Tuning a minibinder against a PTS EIIB domain

The target is a PTS EIIB type-2 domain-containing protein, and the sequence used here may cover just one domain of it.

Target sequence: MMKRKIIAVTACATGIAHTYMAAQALKKEAQKKGYLIKVETQGATGIENELSHKDCEIGEVVIFAVDTKVRNEERFEGKKILKVPVAAPIKNAEKVIEDALILVDKD

The binder is a helical miniprotein of 76 residues. Starting sequence: PSLRELVVKYARRIRRGFKKADEEETIATYEELIGIANEGLELLKTTPGSERRKRAIRKDLNDFIKYNRANIKALQ

In silico complex, binder last:
């Protein structure tokens, strides 16, 4: 049985802490539910865990947990995208992930 | 240091500290993260820059402290 794969980008206005808190919250919740996840952070030190072309092909859905513009957004053209504030997964990562999968499952 | 340099320095330190905390999940690692954020808040007091940007950085670091205090409480 193949695990479902989620990809995500987190980015906050200052690029210091909310970016990484959101990424951690998403990773922990996905792992708890048995989903594969890769989270790219776009912070003050630049882009980290950058999502490759292959990651974008394999990922079922993209989560943008962001308070600022996503860099290199063209990589996600044609993907189903759930866009939420960066604080949303910090407050309730379960709901964010559930909502993202609903976008895929309702099609 | 400039405000830009402060932001990059503490973003890097927080990123590295989060990797360690993610792996170990101990009170000591979360206390280290809180210490890093408090150090940044102290340096921010004397760092020149727009009040709008300083306010946003202050909020980000304070929210980070609150987040890691909750992580500690969850282990107790």
């Amino acid at each position: 049985m193949m695990k479902r794969k989620i990809i995500a980008v987190t980015a906050c206005a200052t690029g210091i802490a909310h970016t990484y808190m959101a990424a951690q919250a998403l990773k922990k919740e996905a792992q708890k539910k048995g989903y594969l996840i890769k989270v790219e952070t776009q912070g003050a030190t630049g882009i980290e865990n950058e999502l490759s072309h292959k990651d974008c092909e394999i990922g079922e859905v993209v989560i943008f947990a962001v308070d600022t513009k996503v860099r290199n957004e063209e990589r996600f053209e044609g993907k189903k995208i759930l866009k939420v504030p960066v604080a949303a997964p910090i407050k309730n990562a379960e709901k964010v992930i559930e909502d993202a999968l609903i976008l895929v499952d309702k099609d | 240091p400039s405000l830009r340099e402060l932001v990059v320095k503490y973003a890097r330190r927080i990123r590295r500290g989060f990797k360690k905390a993610d792996e170990e999940e101990t009170i000591a690692t979360y206390e280290e993260l809180i210490g890093i954020a408090n150090e940044g808040l102290e340096l921010l007091k004397t760092t020149p820059g727009s009040e709008r940007r300083k306010r946003a950085i202050r909020k980000d670091l304070n929210d980070f402290i609150k987040y890691n205090r909750a992580n500690i409480k969850a282990l107790q």

The target's site combines loop residues, including Thr14, Ile16, Ala17, Thr45 and Glu48, with helical ones, including His18, Tyr20, Met21, Gln24, Ala25, Lys27, Lys28 and Ile90. All structures and binding outcomes here are computational estimates, and none has been measured. Each round mutates the working design, meaning the best binder so far, and its mutations are dropped unless said to be kept.

Problem: Binder Phe18 rests against target Tyr20, Met21 and Gln24, while binder Asp60 hydrogen-bonds to target Thr14, His18 and the backbone of Ala17 and His18. What do p.Phe18Val and p.Asp60Arg do?

Solution: They are predicted to weaken binding greatly. Of its three target partners, position 18 retains only Gln24. The arginine forms a salt bridge with target Asp67 but makes none of the aspartate's hydrogen bonds. Lost packing and lost bonds probably outweigh the new charge pair.

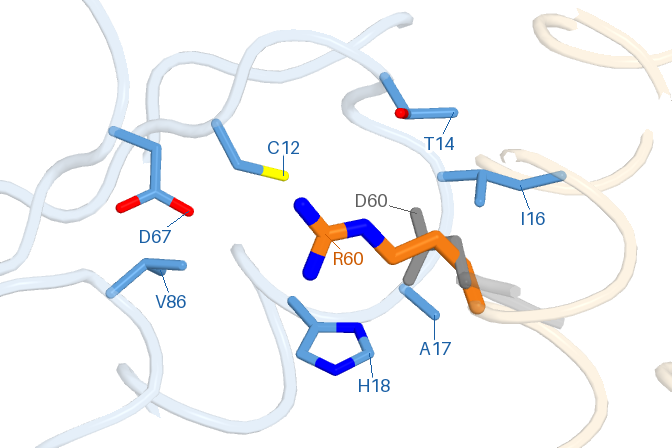
The p.Asp60Arg site, with the old side chain gray, the new one orange, and target residues including Thr14, His18 and Asp67 blue. Here and below, any dashes link polar atoms that lie close in one sampled model; some don't hold up in repeat predictions, and the text doesn't count them.

Problem: Binder Phe18 and Tyr67 both contact target Met21 and Gln24, with the tyrosine hydrogen-bonding to Gln24 and also reaching target Ile90. How do p.Phe18Trp and p.Tyr67Leu fare?

Solution: This variant is predicted to bind worse. Tryptophan packs only against target Gln24, and leucine only against Met21. Neither seems to cover the target helix as well as the original rings, and leucine has no side-chain group for hydrogen bonding.

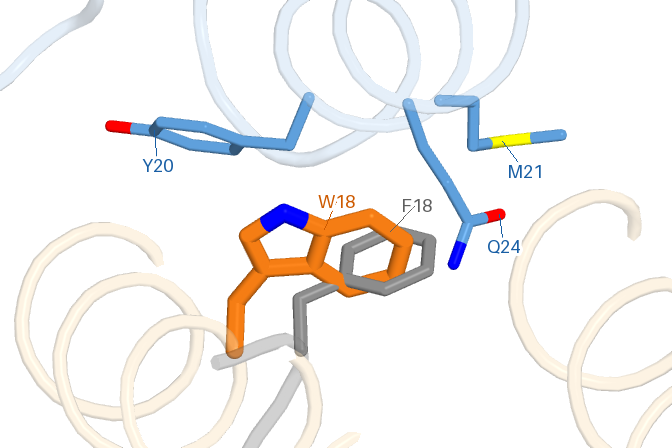
Mutation p.Phe18Trp beside target Tyr20, Met21 and Gln24.

Problem: Binder Ile57 leans on target Ile16, which binder Leu61 only grazes. What follows from p.Ile57Val and p.Leu61Ile?

Solution: Binding is predicted to weaken. The shorter valine just brushes target Thr14 and Ile16, and the new isoleucine has no lasting target contact. Other binder residues move against Ile16, so these conservative swaps may shift the fit around the loop.

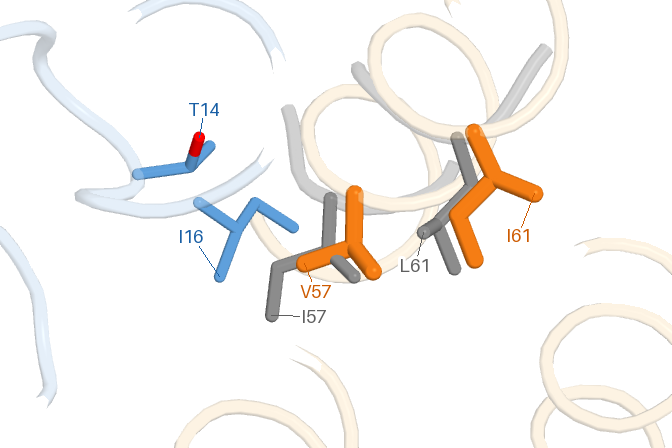
Mutations p.Ile57Val and p.Leu61Ile near target Thr14 and Ile16.

Problem: Binder Ala11 lightly touches the target around Ile16 and Thr45, while binder Arg15 lies against target Tyr20 and forms a salt bridge with Glu48. What about p.Ala11Phe with p.Arg15Lys?

Solution: The pair is predicted to weaken binding. Lysine preserves the bridge, and phenylalanine packs broadly over the target loops. However, binder Phe18 loses target Met21, and binder Asp60 loses a hydrogen bond to target His18. The added bulk may disturb contacts elsewhere.

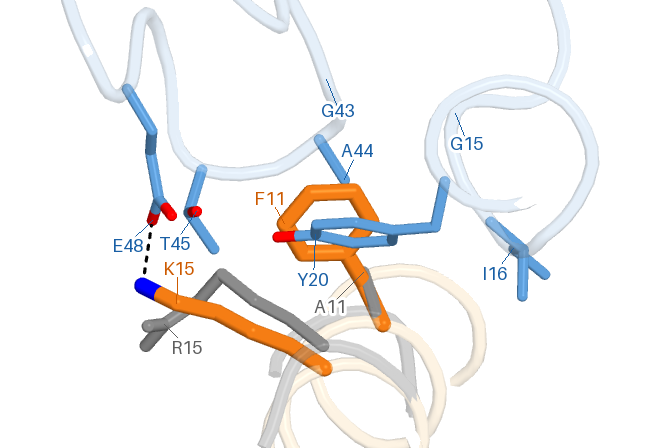
Mutations p.Ala11Phe and p.Arg15Lys with target Ile16, Tyr20, Thr45 and Glu48.

Problem: Glu25, in a binder loop, hardly reaches target Lys28, and binder Phe64 sits against target Ala17 and Met21. What comes of p.Glu25Asp and p.Phe64Thr?

Solution: The design is predicted to bind better, and both mutations are kept. Aspartate forms a salt bridge with target Lys28, while threonine only skims Ala17 and Met21. Binder Asn71 replaces binder Asp22 in hydrogen-bonding to target Gln24. The gain could reflect the bridge, the removal of a bulky ring, or both.

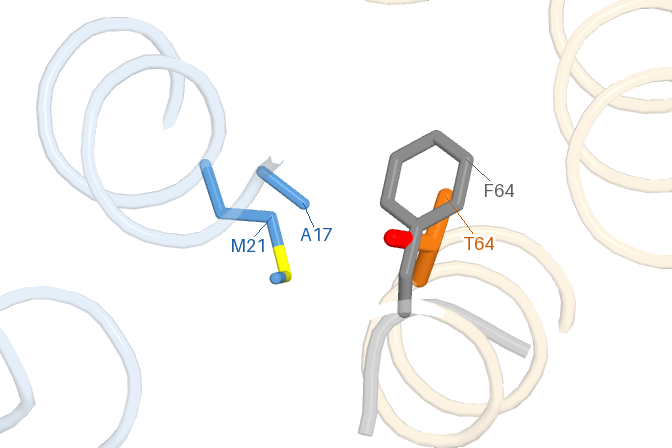
Mutation p.Phe64Thr facing target Ala17 and Met21.

Problem: Binder Arg15 now hydrogen-bonds to target Thr45 as well as pairing with Glu48, and binder Asp63 bonds to and packs against target His18. How do p.Arg15Asn and p.Asp63Glu compare?

Solution: Together they are predicted to weaken binding. Asparagine loses target Thr45 and offers Glu48 only a neutral hydrogen bond. Glutamate keeps the bond to target His18 without the packing. Binder Lys19 pairs with target Glu48 instead, apparently without making up the difference.

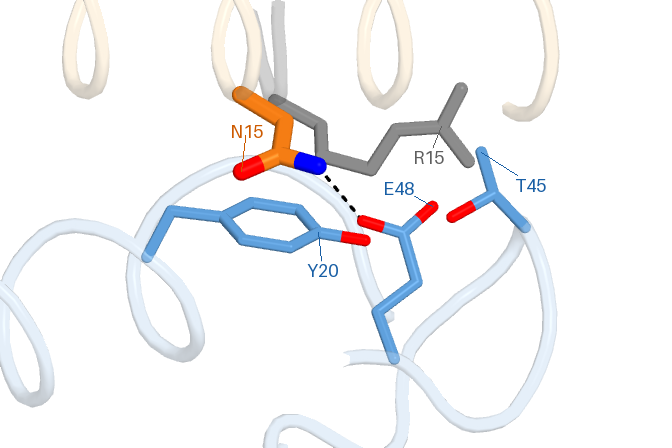
Mutation p.Arg15Asn among target Tyr20, Thr45 and Glu48.

Problem: Binder Asp60 hydrogen-bonds to target Thr14 and His18, and binder Tyr67 contacts target Met21, Gln24 and Ile90. What happens with p.Asp60Gln and p.Tyr67Trp?

Solution: They are predicted to strengthen binding, and both enter the working design. Glutamine keeps those bonds, adds others to the target backbone at Ala17 and His18, and packs against Ile16. Its longer, neutral side chain can both donate and accept hydrogen bonds, which may suit this loop. Tryptophan could also contribute, reaching target Ala25 while still bonding to Gln24.

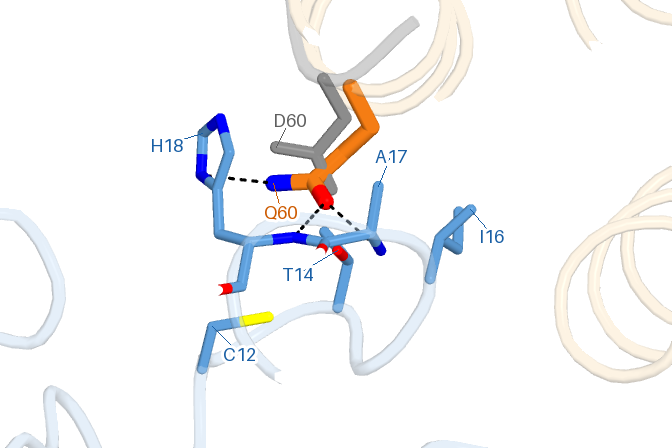
Mutation p.Asp60Gln beside target Thr14, Ile16, Ala17 and His18.

Problem: Binder Arg15 engages target Tyr20, Thr45 and Glu48, while Tyr30, on the binder's second helix, hydrogen-bonds to target Lys28. What is the effect of p.Arg15Val and p.Tyr30Glu?

Solution: The result is predicted to bind worse. Valine still touches target Tyr20 and Glu48 but cannot make arginine's polar bonds. Glutamate scarcely meets target Lys28, suggesting that an opposite charge helps little without suitable geometry.

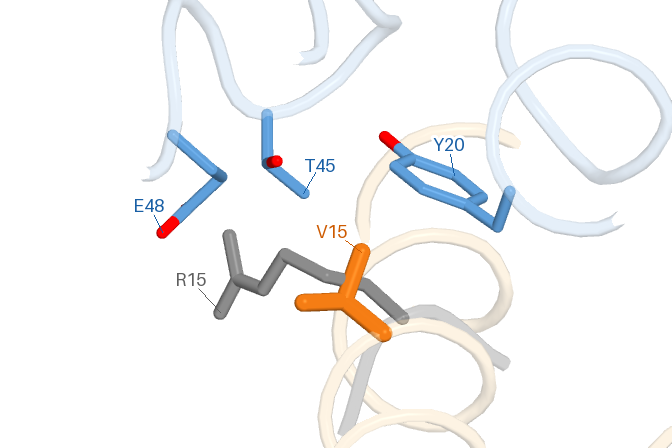
Mutation p.Arg15Val with target Tyr20, Thr45 and Glu48.

Problem: Binder Asp25 pairs with target Lys28, and binder Asn71 hydrogen-bonds to target Gln24 and Lys28. Where do p.Asp25Glu and p.Asn71Asp lead?

Solution: Weaker binding is predicted. Glutamate makes no stable target contact, and the new aspartate takes over the Lys28 bridge but drops Gln24. Two binder partners for that lysine may serve better than one.

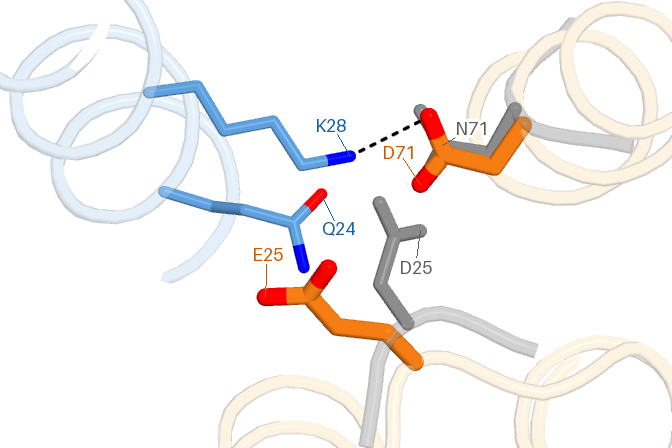
Mutations p.Asn71Asp and p.Asp25Glu near target Gln24 and Lys28.

Problem: Binder Ala11 nestles against target Ile16, and binder Asp63 bonds to target His18 while touching Met21. What do p.Ala11Phe and p.Asp63Leu bring?

Solution: This design is predicted to bind far worse. Phenylalanine gains no new partner, leucine loses the hydrogen bond, and binder Val7 and Ile57 leave target Ile16. Crowding and the missing polar contact are both plausible causes.

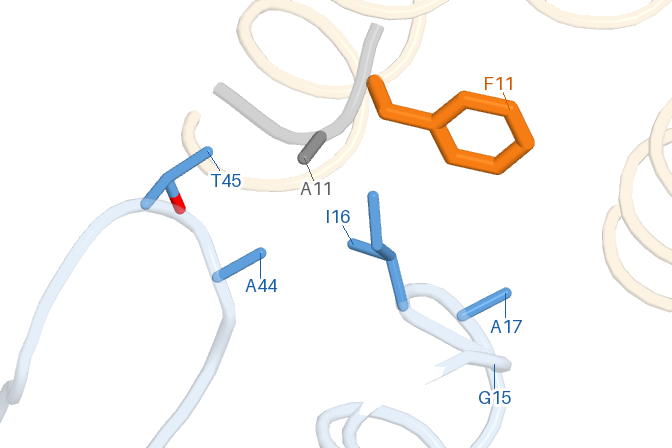
Mutation p.Ala11Phe beside target Gly15, Ile16, Ala44 and Thr45.

Problem: On the binder's third helix, Thr64 skims target Ala17 and Met21, and binder Trp67 covers target Met21, Ala25 and Ile90 while bonding to Gln24. How do p.Thr64Leu and p.Trp67Tyr perform?

Solution: Binding is predicted to strengthen, so both are kept. Leucine packs against target Met21, a natural hydrophobic match. Tyrosine retains target Met21, Ile90 and the Gln24 bond, and adds a hydrogen bond to the Ala25 backbone. Either could explain the gain, as could repacking around target Ile16, where binder Tyr10 and Ile14 replace Val7 and Ile57.

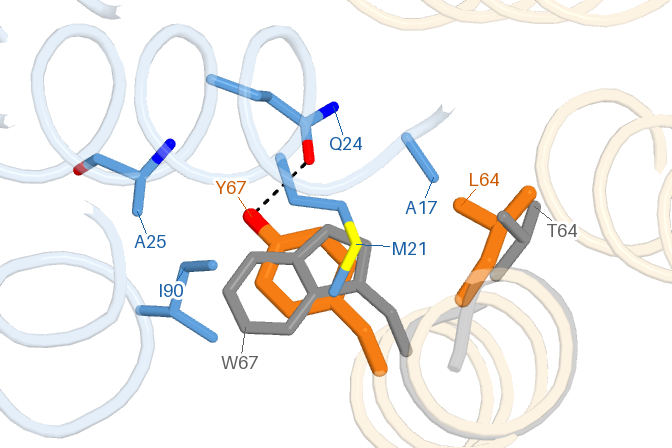
Mutations p.Trp67Tyr and p.Thr64Leu with target Met21, Gln24, Ala25 and Ile90.

Problem: Binder Arg15 pairs with target Glu48, and binder Tyr67 spans target Met21, Gln24, Ala25 and Ile90. What results from p.Arg15Glu and p.Tyr67Arg?

Solution: The variant is predicted to bind worse. Glutamate puts a negative charge near target Glu48, probably turning attraction into repulsion. The new arginine still bonds to target Gln24 but gives up Ile90 and the Ala25 backbone bond.

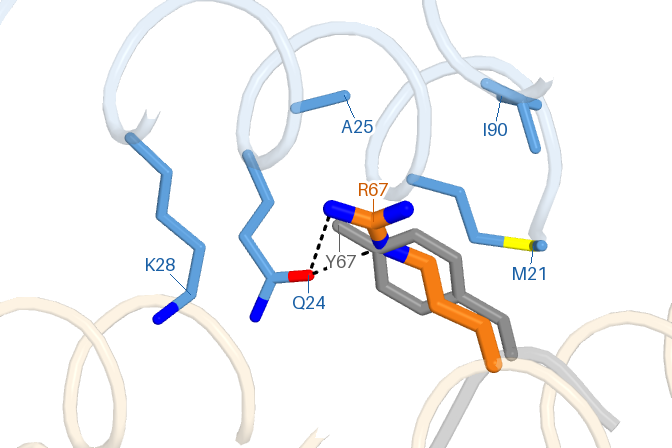
Mutation p.Tyr67Arg among target Met21, Gln24, Ala25 and Ile90.

Problem: Binder Phe18 covers target Tyr20, Met21 and Gln24, and binder Gln60 touches target Ile16 while bonding to Thr14, Ala17 and His18. What about p.Phe18Met and p.Gln60Asp?

Solution: They are predicted to weaken binding sharply. Methionine keeps the same partners and aspartate the same hydrogen bonds, so those contacts do not explain the drop. Target Ile16, however, loses packing from binder positions 10, 11, 14 and 60, which may matter.

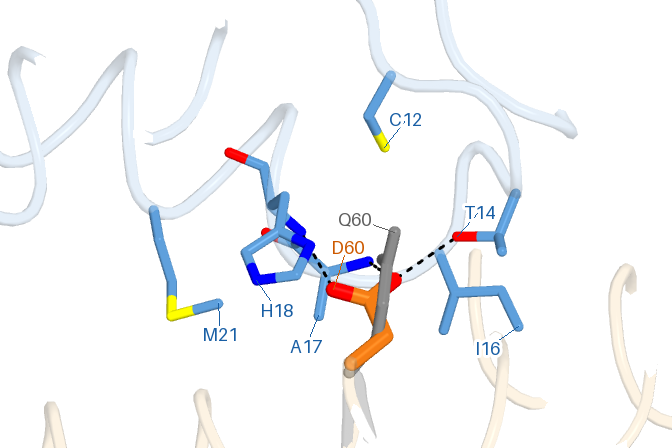
Mutation p.Gln60Asp near target Thr14, Ile16, Ala17 and His18.

Problem: Binder Gln60 and Asp63 both hydrogen-bond to target His18, and the glutamine also bonds to the adjoining loop. What do p.Gln60Tyr and p.Asp63Tyr change?

Solution: Much worse binding is predicted. Both rings lie against target His18, and the one at 63 reaches target Met21 and Ile90, but the hydrogen bonds from both positions vanish. Aromatic packing seems a poor substitute at this polar patch.

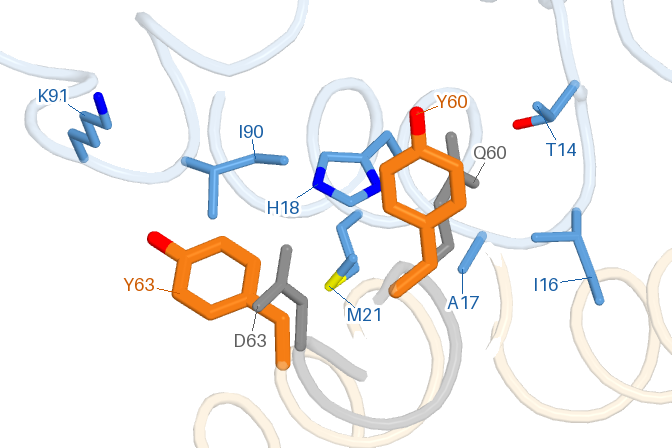
Mutations p.Gln60Tyr and p.Asp63Tyr with target Thr14, His18, Met21 and Ile90.

Problem: Binder Val8 grazes target Ala44 and Thr45, while binder Gln60 bonds to target Thr14, Ala17 and His18. How does the design respond to p.Val8Ser and p.Gln60Ile?

Solution: It is predicted to bind worse. Serine has no consistent target contact, and isoleucine packs against target Thr14, Ile16 and His18 without hydrogen bonds. Losing those bonds is the likelier cause, though the mutations are not tested separately.

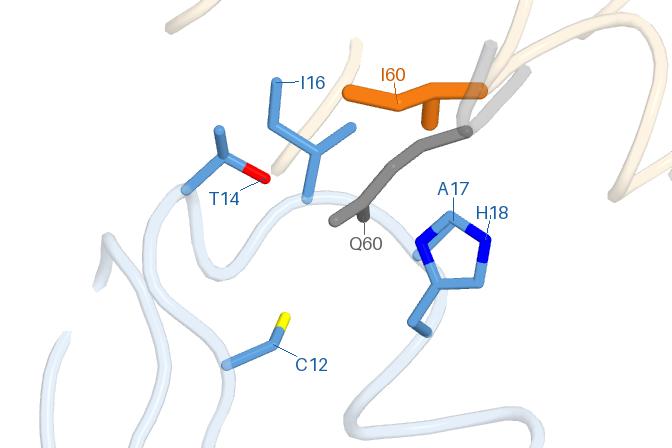
Mutation p.Gln60Ile facing target Thr14, Ile16 and His18.

Problem: Binder Ala11 touches target Ile16, and binder Tyr67 bonds to target Gln24 and Ala25 while covering Met21 and Ile90. What follows from p.Ala11Ile and p.Tyr67Leu?

Solution: The pair is predicted to weaken binding severely. Isoleucine still meets target Ile16, but leucine loses Ile90 and both hydrogen bonds. Binder Gln60 also loses bonds to target Thr14 and His18, hinting at a wider shift in the interface.

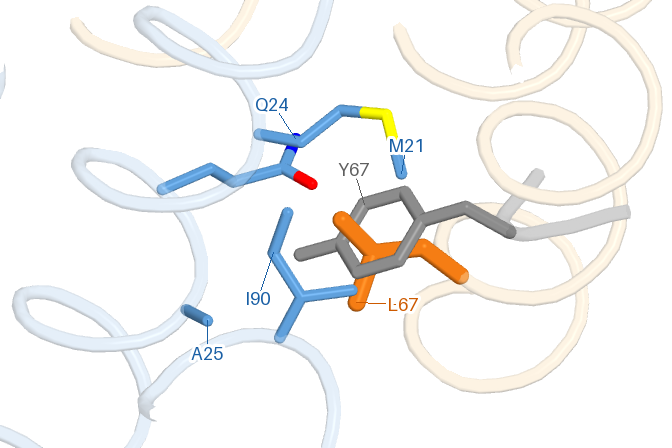
Mutation p.Tyr67Leu beside target Met21, Gln24, Ala25 and Ile90.

Problem: Binder Phe18 rests on target Tyr20, Met21 and Gln24, and binder Asp22 forms a salt bridge with target Lys27. What comes of p.Phe18Met and p.Asp22Leu?

Solution: Predicted binding is about the same, and the working design stays. Methionine keeps the ring's partners, while leucine trades the bridge for packing against target Gln24, Lys27 and Lys28. Unless the two effects cancel, methionine is tolerated, which points toward p.Gln60Asp as the main cause of the earlier drop.

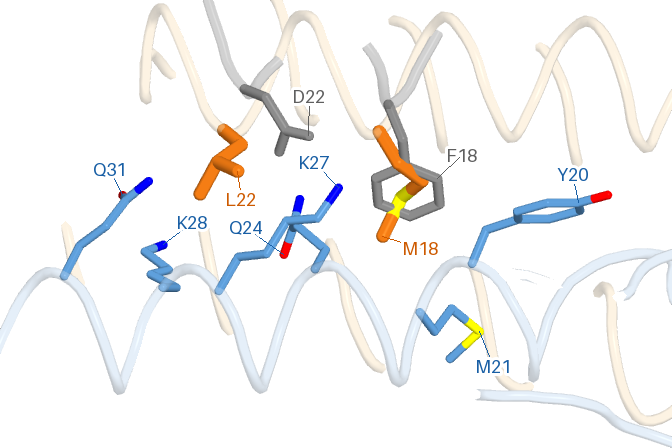
Mutations p.Phe18Met and p.Asp22Leu with target Tyr20, Met21, Gln24, Lys27 and Lys28.

The best design overall carries p.Glu25Asp, p.Asp60Gln and p.Phe64Leu relative to the start, with binder position 67 back at tyrosine. It is predicted to bind far better than the starting design, and its interface is modelled with confidence.

Final sequence: PSLRELVVKYARRIRRGFKKADEEDTIATYEELIGIANEGLELLKTTPGSERRKRAIRKQLNDLIKYNRANIKALQ

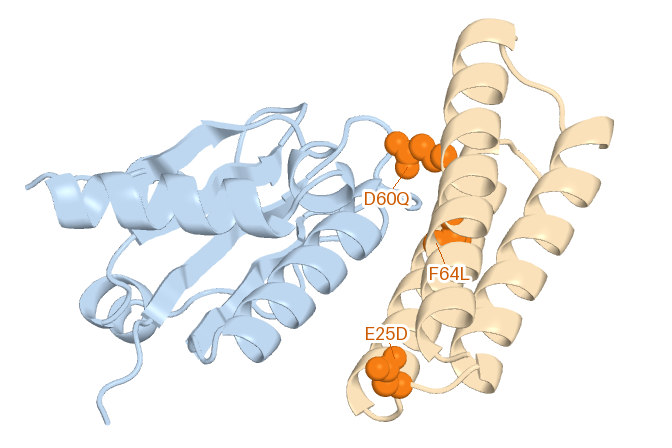
The whole final complex, with the target pale blue, the binder pale orange, and side chains that differ from the start as orange spheres.

Because the mutations come in pairs, lessons about single positions are inferences. Around target Thr14 and His18, the predictions favor hydrogen-bonding side chains, namely binder Gln60 and Asp63. Over target Met21 they favor hydrophobic cover from binder Leu64 and Phe18 (or perhaps methionine at 18), plus an aromatic residue at 67 that can hydrogen-bond to target Gln24. They also favor binder Arg15 opposite target Glu48, binder Asp25, Tyr30 and Asn71 around target Lys28, and a small binder Ala11 alongside Tyr10 and Ile14 over target Ile16.

On the binder, the predictions argue against bulk at 11, replacing arginine at 15, valine or tryptophan at 18, leucine at 67, and exchanging the hydrogen bonds at 60 and 63 for packing alone.